User: The target is a thioesterase: MIRTLQLAAATFRPRRAVPGQDLLSPSVTRMRVHLSDLDLYRHVNNGIYLQCMDVARSNFLADLGAFDALNERGWYPVVAAQTIKYRRSLTFRQRFEITTTLLGWDERVVYLEQAFSRRGRDGAPEHVARGIVAGRFLGRDGTRVASPDVVELIVGAPLPSPTLPDDVATWARAVDVAAR

The starting minibinder is: SYELEFFAALIEFLDIAIKFFSENLAAAIASGGGMSEASKKENARLIKQLKKYAKQLKKLYPKIKSEADKAEFRKVKDKAMDVFFELLDRITN

Here is the predicted structure of the unmutated complex.
């Protein structure tokens, strides 16, 4: 419930852009576990992590100030594939962060890492979960928008993709989302 | 036309949000735990304010004919979203 409201709100008013935010810099979304996130066993439902990741990706685009340009062209993001590995559970009232980083792209998809962390008992960051998302952009007619065109729109110039980490490249081929 | 569809969707969203915030406050009052009396009063005030803006938007929407009408709608919408985000922040912080 609350994550659905957060995502809808991000559509109606994205958070303020970060002046000078670089495309490859991380974007941080801070959240707190709400009662509506929990299953009957008082753990955050596995699917809620995906909803939180949606919000964080919206904030990633908002931090870049990308929504006006994308909306003008009728371009919007969709998820082609994603994976998440859970290391620690989140429970009621815990504060956590999602750090979203663009890892690279090919002609068809962009690849994002979304890392969940919380403060541990000694105040040090503690890893919670790691997601990898293959996203793509569509026009309003449903046709694909090439990833380099989106990158050029946001950056204002062509930019070559960083080399993907080996595990991400292997995953992308295995789930058949990689270009070619 | 596309912006008018967006405005209609916003009005529906605000009704859903008002219901959620009202139910969340009612649950906090019924449980007697976790929320101070000052916080309960402030949440109630903000919900009332959000309802007022949502009502204003519902009155403005069918009368939109010009860019000036859209600009007035956007102004009230921004105020409504300020209240929405404050209410949301109180839940998530």
């Amino acid at each position: 419930m609350i994550r659905t409201l957060q995502l809808a709100a991000a559509t109606f008013r994205p958070r303020r852009a970060v002046p000078g935010q670089d495309l490859l810099s991380p974007s941080v979304t801070r959240m707190r576990v709400h009662l509506s996130d929990l299953d009957l066993y008082r753990h955050v439902n596995n699917g809620i992590y995906l909803q939180c990741m949606d919000v964080a990706r919206s904030n990633f685009l908002a931090d870049l100030g990308a929504f006006d340009a994308l909306n003008e062209r009728g371009w919007y993001p969709v998820v082609a594939a994603q994976t998440i590995k859970y290391r620690r559970s989140l429970t009621f009232r815990q504060r956590f962060e999602i750090t979203t980083t663009l890892l690279g792209w090919d002609e068809r998809v962009v690849y994002l890492e979304q890392a969940f962390s919380r403060r541990g008992r000694d105040g040090a960051p503690e890893h919670v979960a790691r997601g990898i998302v293959a996203g793509r952009f569509l026009g309003r007619d449903g046709t694909r928008v090439a990833s380099p065109d989106v990158v050029e729109l946001i950056v204002g110039a062509p930019l070559p993709s960083p080399t993907l980490p080996d595990d991400v490249a292997t995953w992308a081929r295995a789930v058949d989302v990689a270009a070619r | 036309s596309y912006e008018l569809e967006f405005f209609a969707a916003l009005i529906e969203f605000l009704d859903i949000a008002i219901k959620f915030f009202s139910e969340n406050l009612a649950a906090a009052i019924a449980s007697g735990g976790g929320m101070s009396e000052a916080s309960k009063k402030e949440n109630a005030r903000l919900i009332k304010q959000l309802k007022k803006y949502a009502k204003q938007l519902k009155k403005l929407y069918p009368k939109i004919k010009s860019e000036a009408d859209k600009a007035e709608f956007r102004k009230v919408k921004d105020k409504a979203m300020d209240v929405f985000f404050e209410l949301l922040d109180r839940i998530t912080n």

Expert: All structures and outcomes here are computed predictions, untested by experiment.

User: The first step changes the binder's Asp78 to Gln, Ile91 to Ser and Asn93 to Trp. Does it bind less well than the starting design?

Expert: No, just as well in the predictions. In helix 3, Gln78 still hydrogen-bonds to target Arg13, while Ser91 trades packing against target Ile2 and His34 for a backbone hydrogen bond to His34. Terminal Trp93 rests on target Leu35, giving up backbone bonds to Arg32 and Arg95. The starting design remains the current lead.

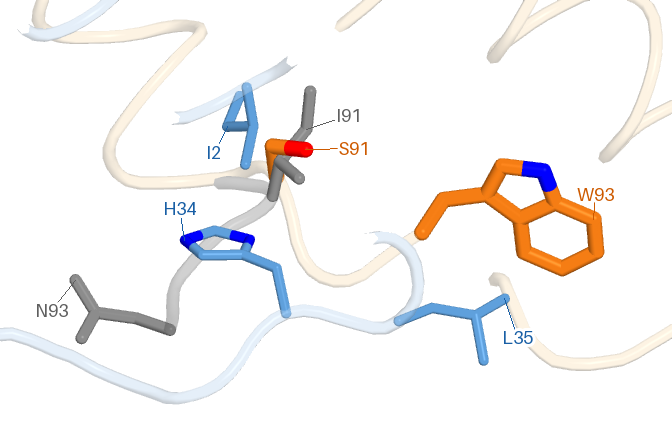
Asn93 to Trp and Ile91 to Ser near target Ile2, His34 and Leu35 (blue), with old side chains (gray) overlaid on the new (orange). Only one of the repeated predictions is pictured each time, with dashes for its possible hydrogen bonds; a bond that most other predictions lack is treated as absent in the text.

User: Compare Phe13 to Trp with the current lead: which binds more tightly?

Expert: Neither; their predicted binding is equivalent. From helix 1, either ring covers Leu5, Ala8, Ala9 and Phe12 on the target's helix, suggesting this nonpolar patch accommodates both.

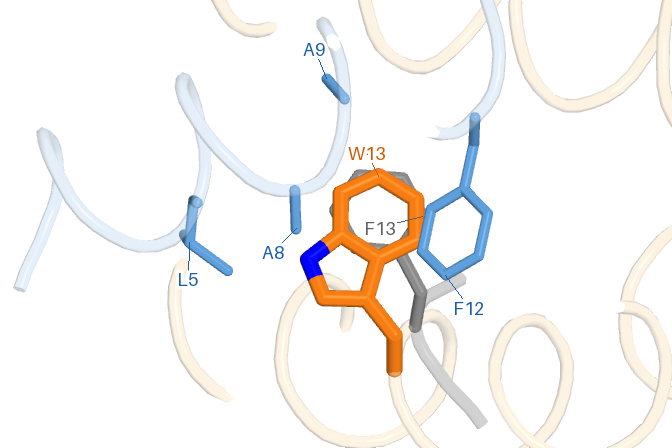
Phe13 to Trp beside target Leu5, Ala8, Ala9 and Phe12.

User: How does Tyr2 to Trp with Phe6 to Ile rank?

Expert: Level with the current lead in modelled binding. These helix 1 substitutions keep their partners: Trp2 lies against target Arg140, and Ile6 against target Phe12.

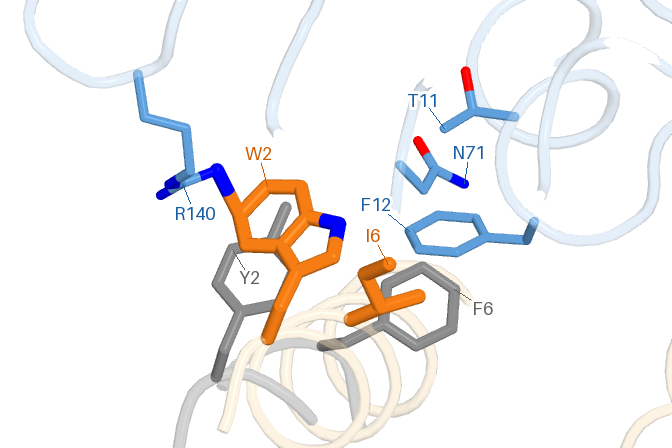
Tyr2 to Trp and Phe6 to Ile near target Phe12 and Arg140.

User: Does Ile91 to Met weaken binding?

Expert: No, predicted binding holds. Met91 leaves target Ile2 but stays against His34 and adds a backbone hydrogen bond to it, perhaps an even trade.

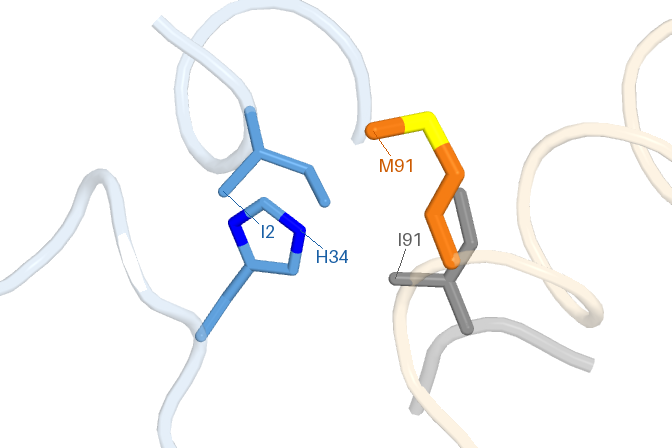
Ile91 to Met with target Ile2 and His34.

User: Which binds more tightly, the current lead or Phe85 to Trp with Leu88 to Val?

Expert: The current lead is predicted to. In its helix 3, Phe85 meets target Ala9 and Arg13, and Leu88 meets target Ile2 and Gln6. Enlarging one while shrinking the other may spoil the fit, but the variant cannot be placed reliably.

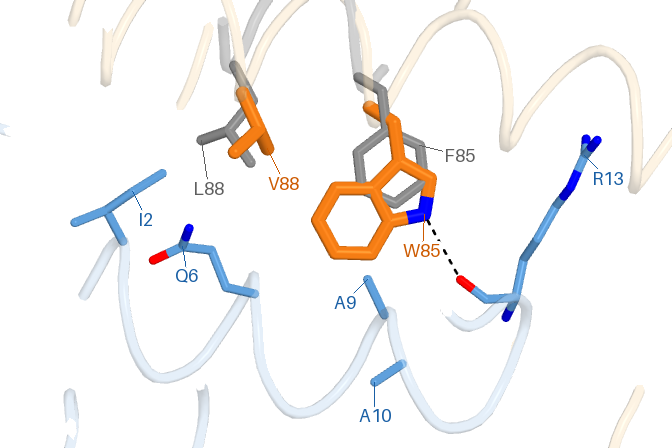
Phe85 to Trp and Leu88 to Val near target Ile2, Gln6, Ala9 and Arg13.

User: Does Met81 to Asp with Asn93 to Asp bind less well?

Expert: Yes, far less well by prediction. Met81 normally lies against target Ala9 and Arg13, and Asn93's backbone bonds to target Arg32 and Arg95. Burying a charge at position 81 could be costly, though the new contacts are uncertain and neither substitution is isolated.

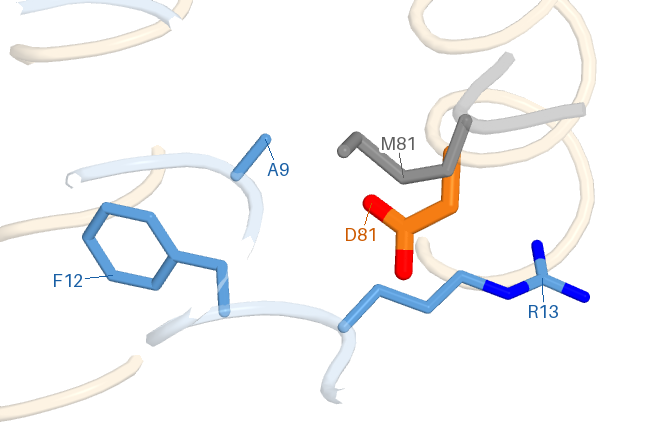
Met81 to Asp with target Ala9, Phe12 and Arg13.

User: How does Ala17 to Leu compare with the current lead?

Expert: Its computed binding is far weaker. Ala17, in helix 1, only grazes target Leu5. The variant finds no dependable binding position, possibly because leucine needs more room than the gap offers.

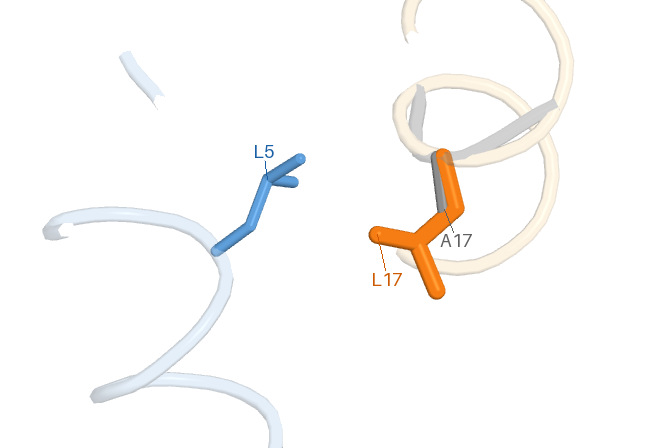
Ala17 to Leu, overlaid on the earlier pose, beside target Leu5.

User: Rank Phe13 to Val, Met81 to Arg and Leu88 to Phe, made together, against the current lead.

Expert: The current lead is predicted to bind far more strongly. All three original residues touch the target's helix, together spanning Ile2 to Phe12. Without a trustworthy arrangement for the variant, the loss cannot be traced to any one substitution.

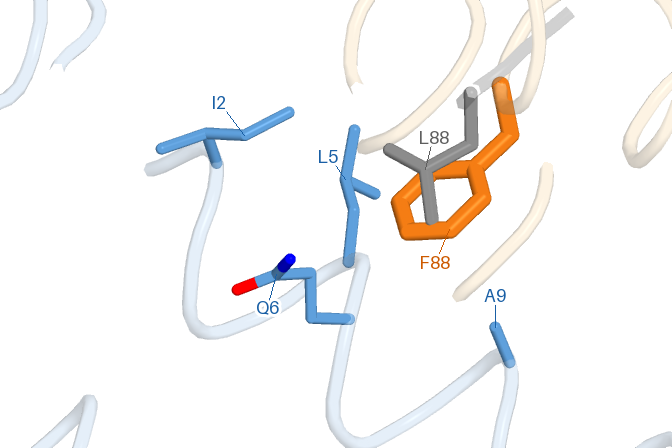
Leu88 to Phe near target Ile2, Leu5, Gln6 and Ala9.

User: Does combining Leu10 to Ala, Ala17 to Gly and Leu88 to Val weaken binding?

Expert: Yes, severely in the predictions. The side chains facing target Phe12, Leu5 and Ile2 all shrink, and glycine tends to destabilize helices. Either effect could matter, but how this variant sits is unclear.

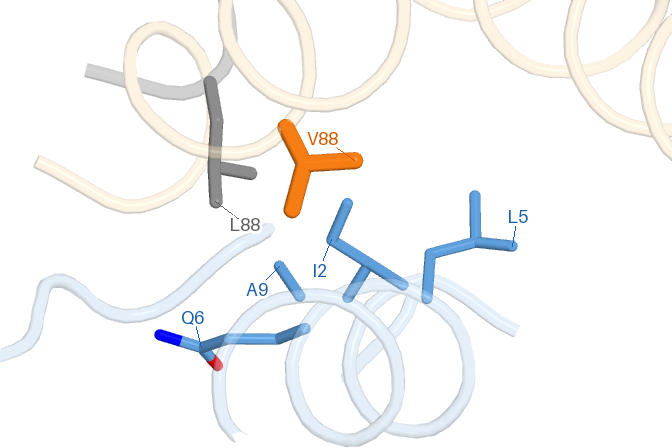
Leu88 to Val near target Ile2, Leu5, Gln6 and Ala9.

User: Compare Leu10 to Ile plus Ala17 to Tyr with the current lead.

Expert: The current lead should bind far more tightly, by prediction. Ile10 reshapes the side chain facing target Phe12, and Tyr17 adds bulk where alanine just reaches target Leu5. Crowding would fit the Leu17 result, although the variant's placement is doubtful and Ile10 may contribute.

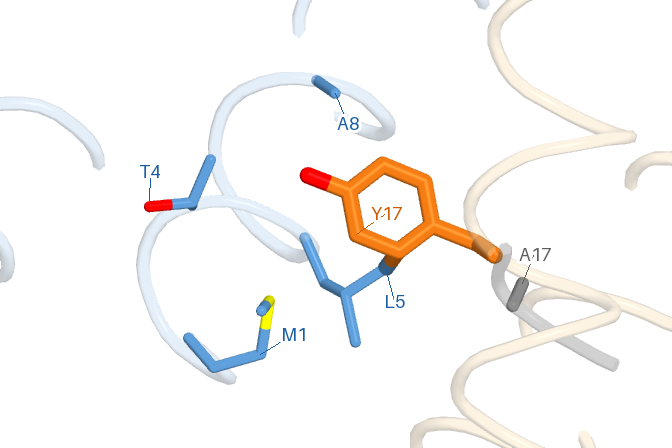
Ala17 to Tyr with target Met1, Thr4, Leu5 and Ala8.

User: Where does Asp82 to Thr rank?

Expert: About level in expected affinity. This helix 3 position exchanges its salt bridge with target Arg13 for a hydrogen bond. Binder Asp78 picks up a salt bridge to that arginine, which may compensate.

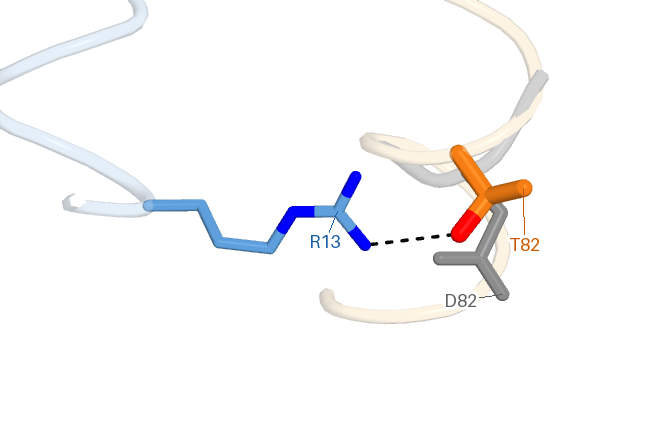
Asp82 to Thr beside target Arg13.

User: Does Phe6 to Arg with Lys77 to Ser bind less well?

Expert: No, just as well as modelled. Arg6 swaps packing against target Phe12 for a hydrogen bond to target Thr11's backbone. Ser77 makes no lasting contact, but Lys77 only brushes Phe12, so probably little is lost.

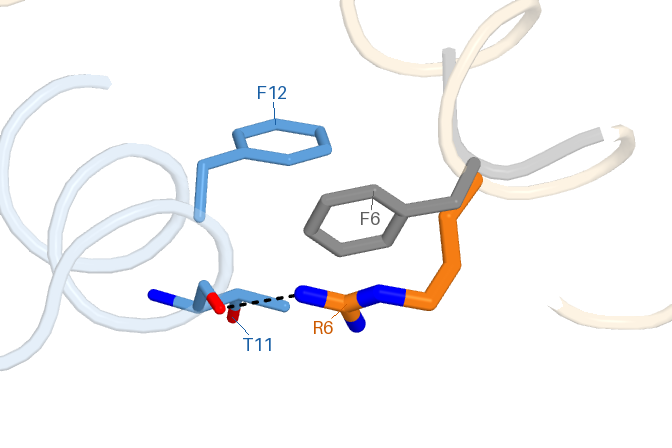
Phe6 to Arg near target Thr11 and Phe12.

User: Which binds more tightly, Ile91 to Ser alone or the current lead?

Expert: Neither, according to the predictions. A backbone bond to target His34 again replaces packing against Ile2 and His34, so a nonpolar side chain seems dispensable here.

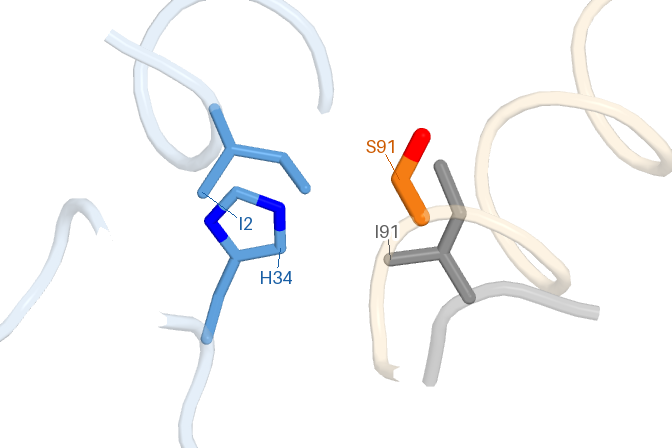
Ile91 to Ser with target Ile2 and His34.

User: Rank Leu88 to Phe alone against the current lead.

Expert: The variant is predicted to bind more strongly and becomes the current lead. Phe88 keeps leucine's partners, target Ile2 and Gln6, while binder Phe20 loses touch with Ile2. The broader ring may fill this site better. The earlier loss involving Phe88 therefore likely reflects Val13, Arg81 or the combination.

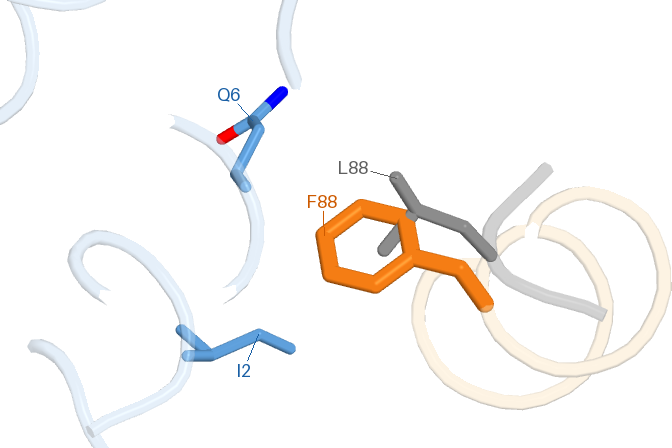
Leu88 to Phe beside target Ile2 and Gln6.

User: Does Asp78 to Trp bind less well than this current lead?

Expert: Yes, its predicted binding is weaker. Trp78 leans on target Arg13, and the backbone hydrogen bond disappears. Despite extra packing elsewhere, a bulky ring may suit this charged neighbor less than a polar side chain does.

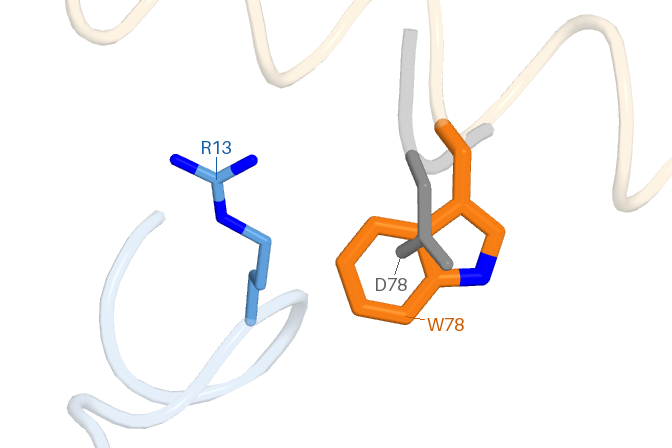
Asp78 to Trp beside target Arg13.

User: This step combines Leu10 to Phe, Asp78 to Glu and Phe85 to Tyr. How does it compare?

Expert: Modelled binding is tighter, so all three join the current lead. Phe10 keeps the contact with target Phe12, now ring against ring. The longer Glu78 forms a salt bridge with target Arg13. Tyr85 retains packing against target Ala9 and Arg13 and adds a hydrogen bond to Ala9's backbone. Any of these could contribute.

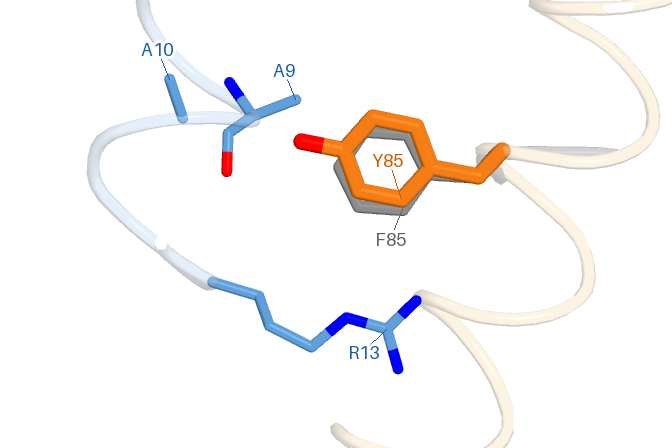
Phe85 to Tyr with target Ala9, Ala10 and Arg13.

User: How does Phe13 to Leu rank?

Expert: Far below the current lead in predicted affinity. Leu13 still reaches target Ala8 and Phe12 but loses Leu5 and Ala9. Since tryptophan is tolerated, spanning this patch seems to take a large ring.

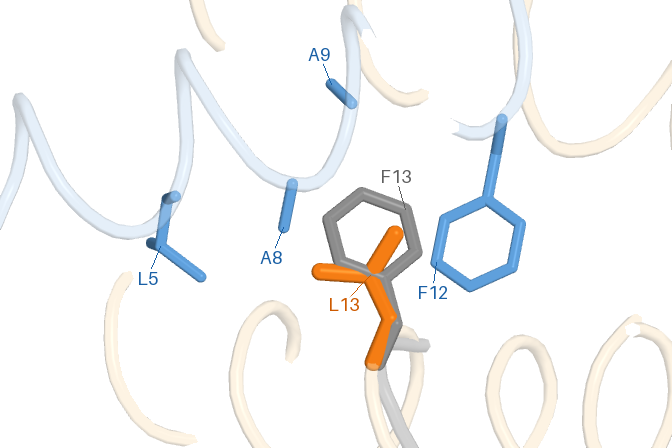
Phe13 to Leu beside target Leu5, Ala8, Ala9 and Phe12.

User: Does Phe6 to Met with Asn24 to Glu bind less well?

Expert: No, it is predicted to bind better, and both are kept. Met6 maintains contact with target Phe12, though binder Ala9 loses it. Farther along helix 1, Glu24 hydrogen-bonds to target His34, which Asn24 scarcely reaches. That bond may help, but the two effects cannot be separated.

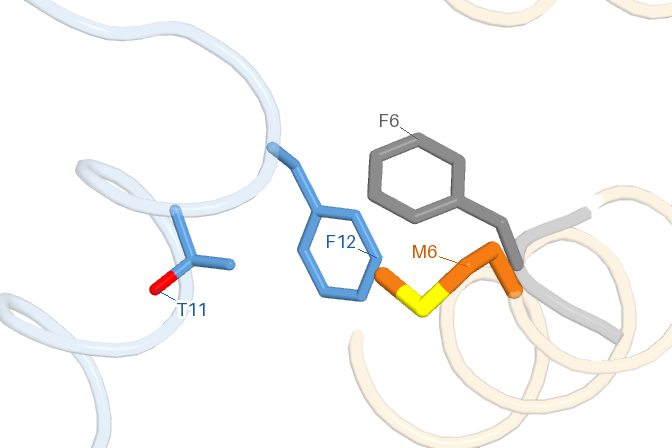
Phe6 to Met near target Thr11 and Phe12.

User: Which design is best overall?

Expert: The current lead, with far stronger predicted binding than the start. It carries Phe6 to Met, Leu10 to Phe, Asn24 to Glu, Asp78 to Glu, Phe85 to Tyr and Leu88 to Phe.

Its sequence is: SYELEMFAAFIEFLDIAIKFFSEELAAAIASGGGMSEASKKENARLIKQLKKYAKQLKKLYPKIKSEADKAEFRKVKEKAMDVFYELFDRITN

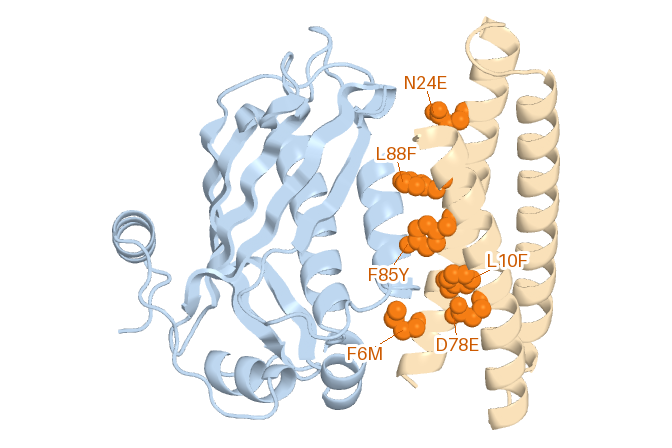
The final complex, with the target pale blue, the binder pale orange and changed side chains as orange spheres.

User: What does this target want from a binder?

Expert: The predictions favor broad nonpolar coverage of its N-terminal helix by binder helices 1 and 3. The clearest preferences are aromatic rings at binder position 13, across target Leu5 to Phe12, and at 88, against target Ile2 and Gln6. Binder Met6, Phe10, Phe20, Met81, Phe84 and Tyr85 extend that surface.

Around it, they favor polar partners: binder Glu78 and Asp82 for target Arg13, Tyr85's hydroxyl for the target backbone, and Glu24 for target His34. Support for the substitutions at 6, 10, 24, 78 and 85 comes only from combinations, and positions 6 and 91 tolerate varied chemistry.

The predictions argue for keeping alanine at binder position 17, and against a smaller aliphatic residue at 13, tryptophan at 78 and, less certainly, a charge at 81.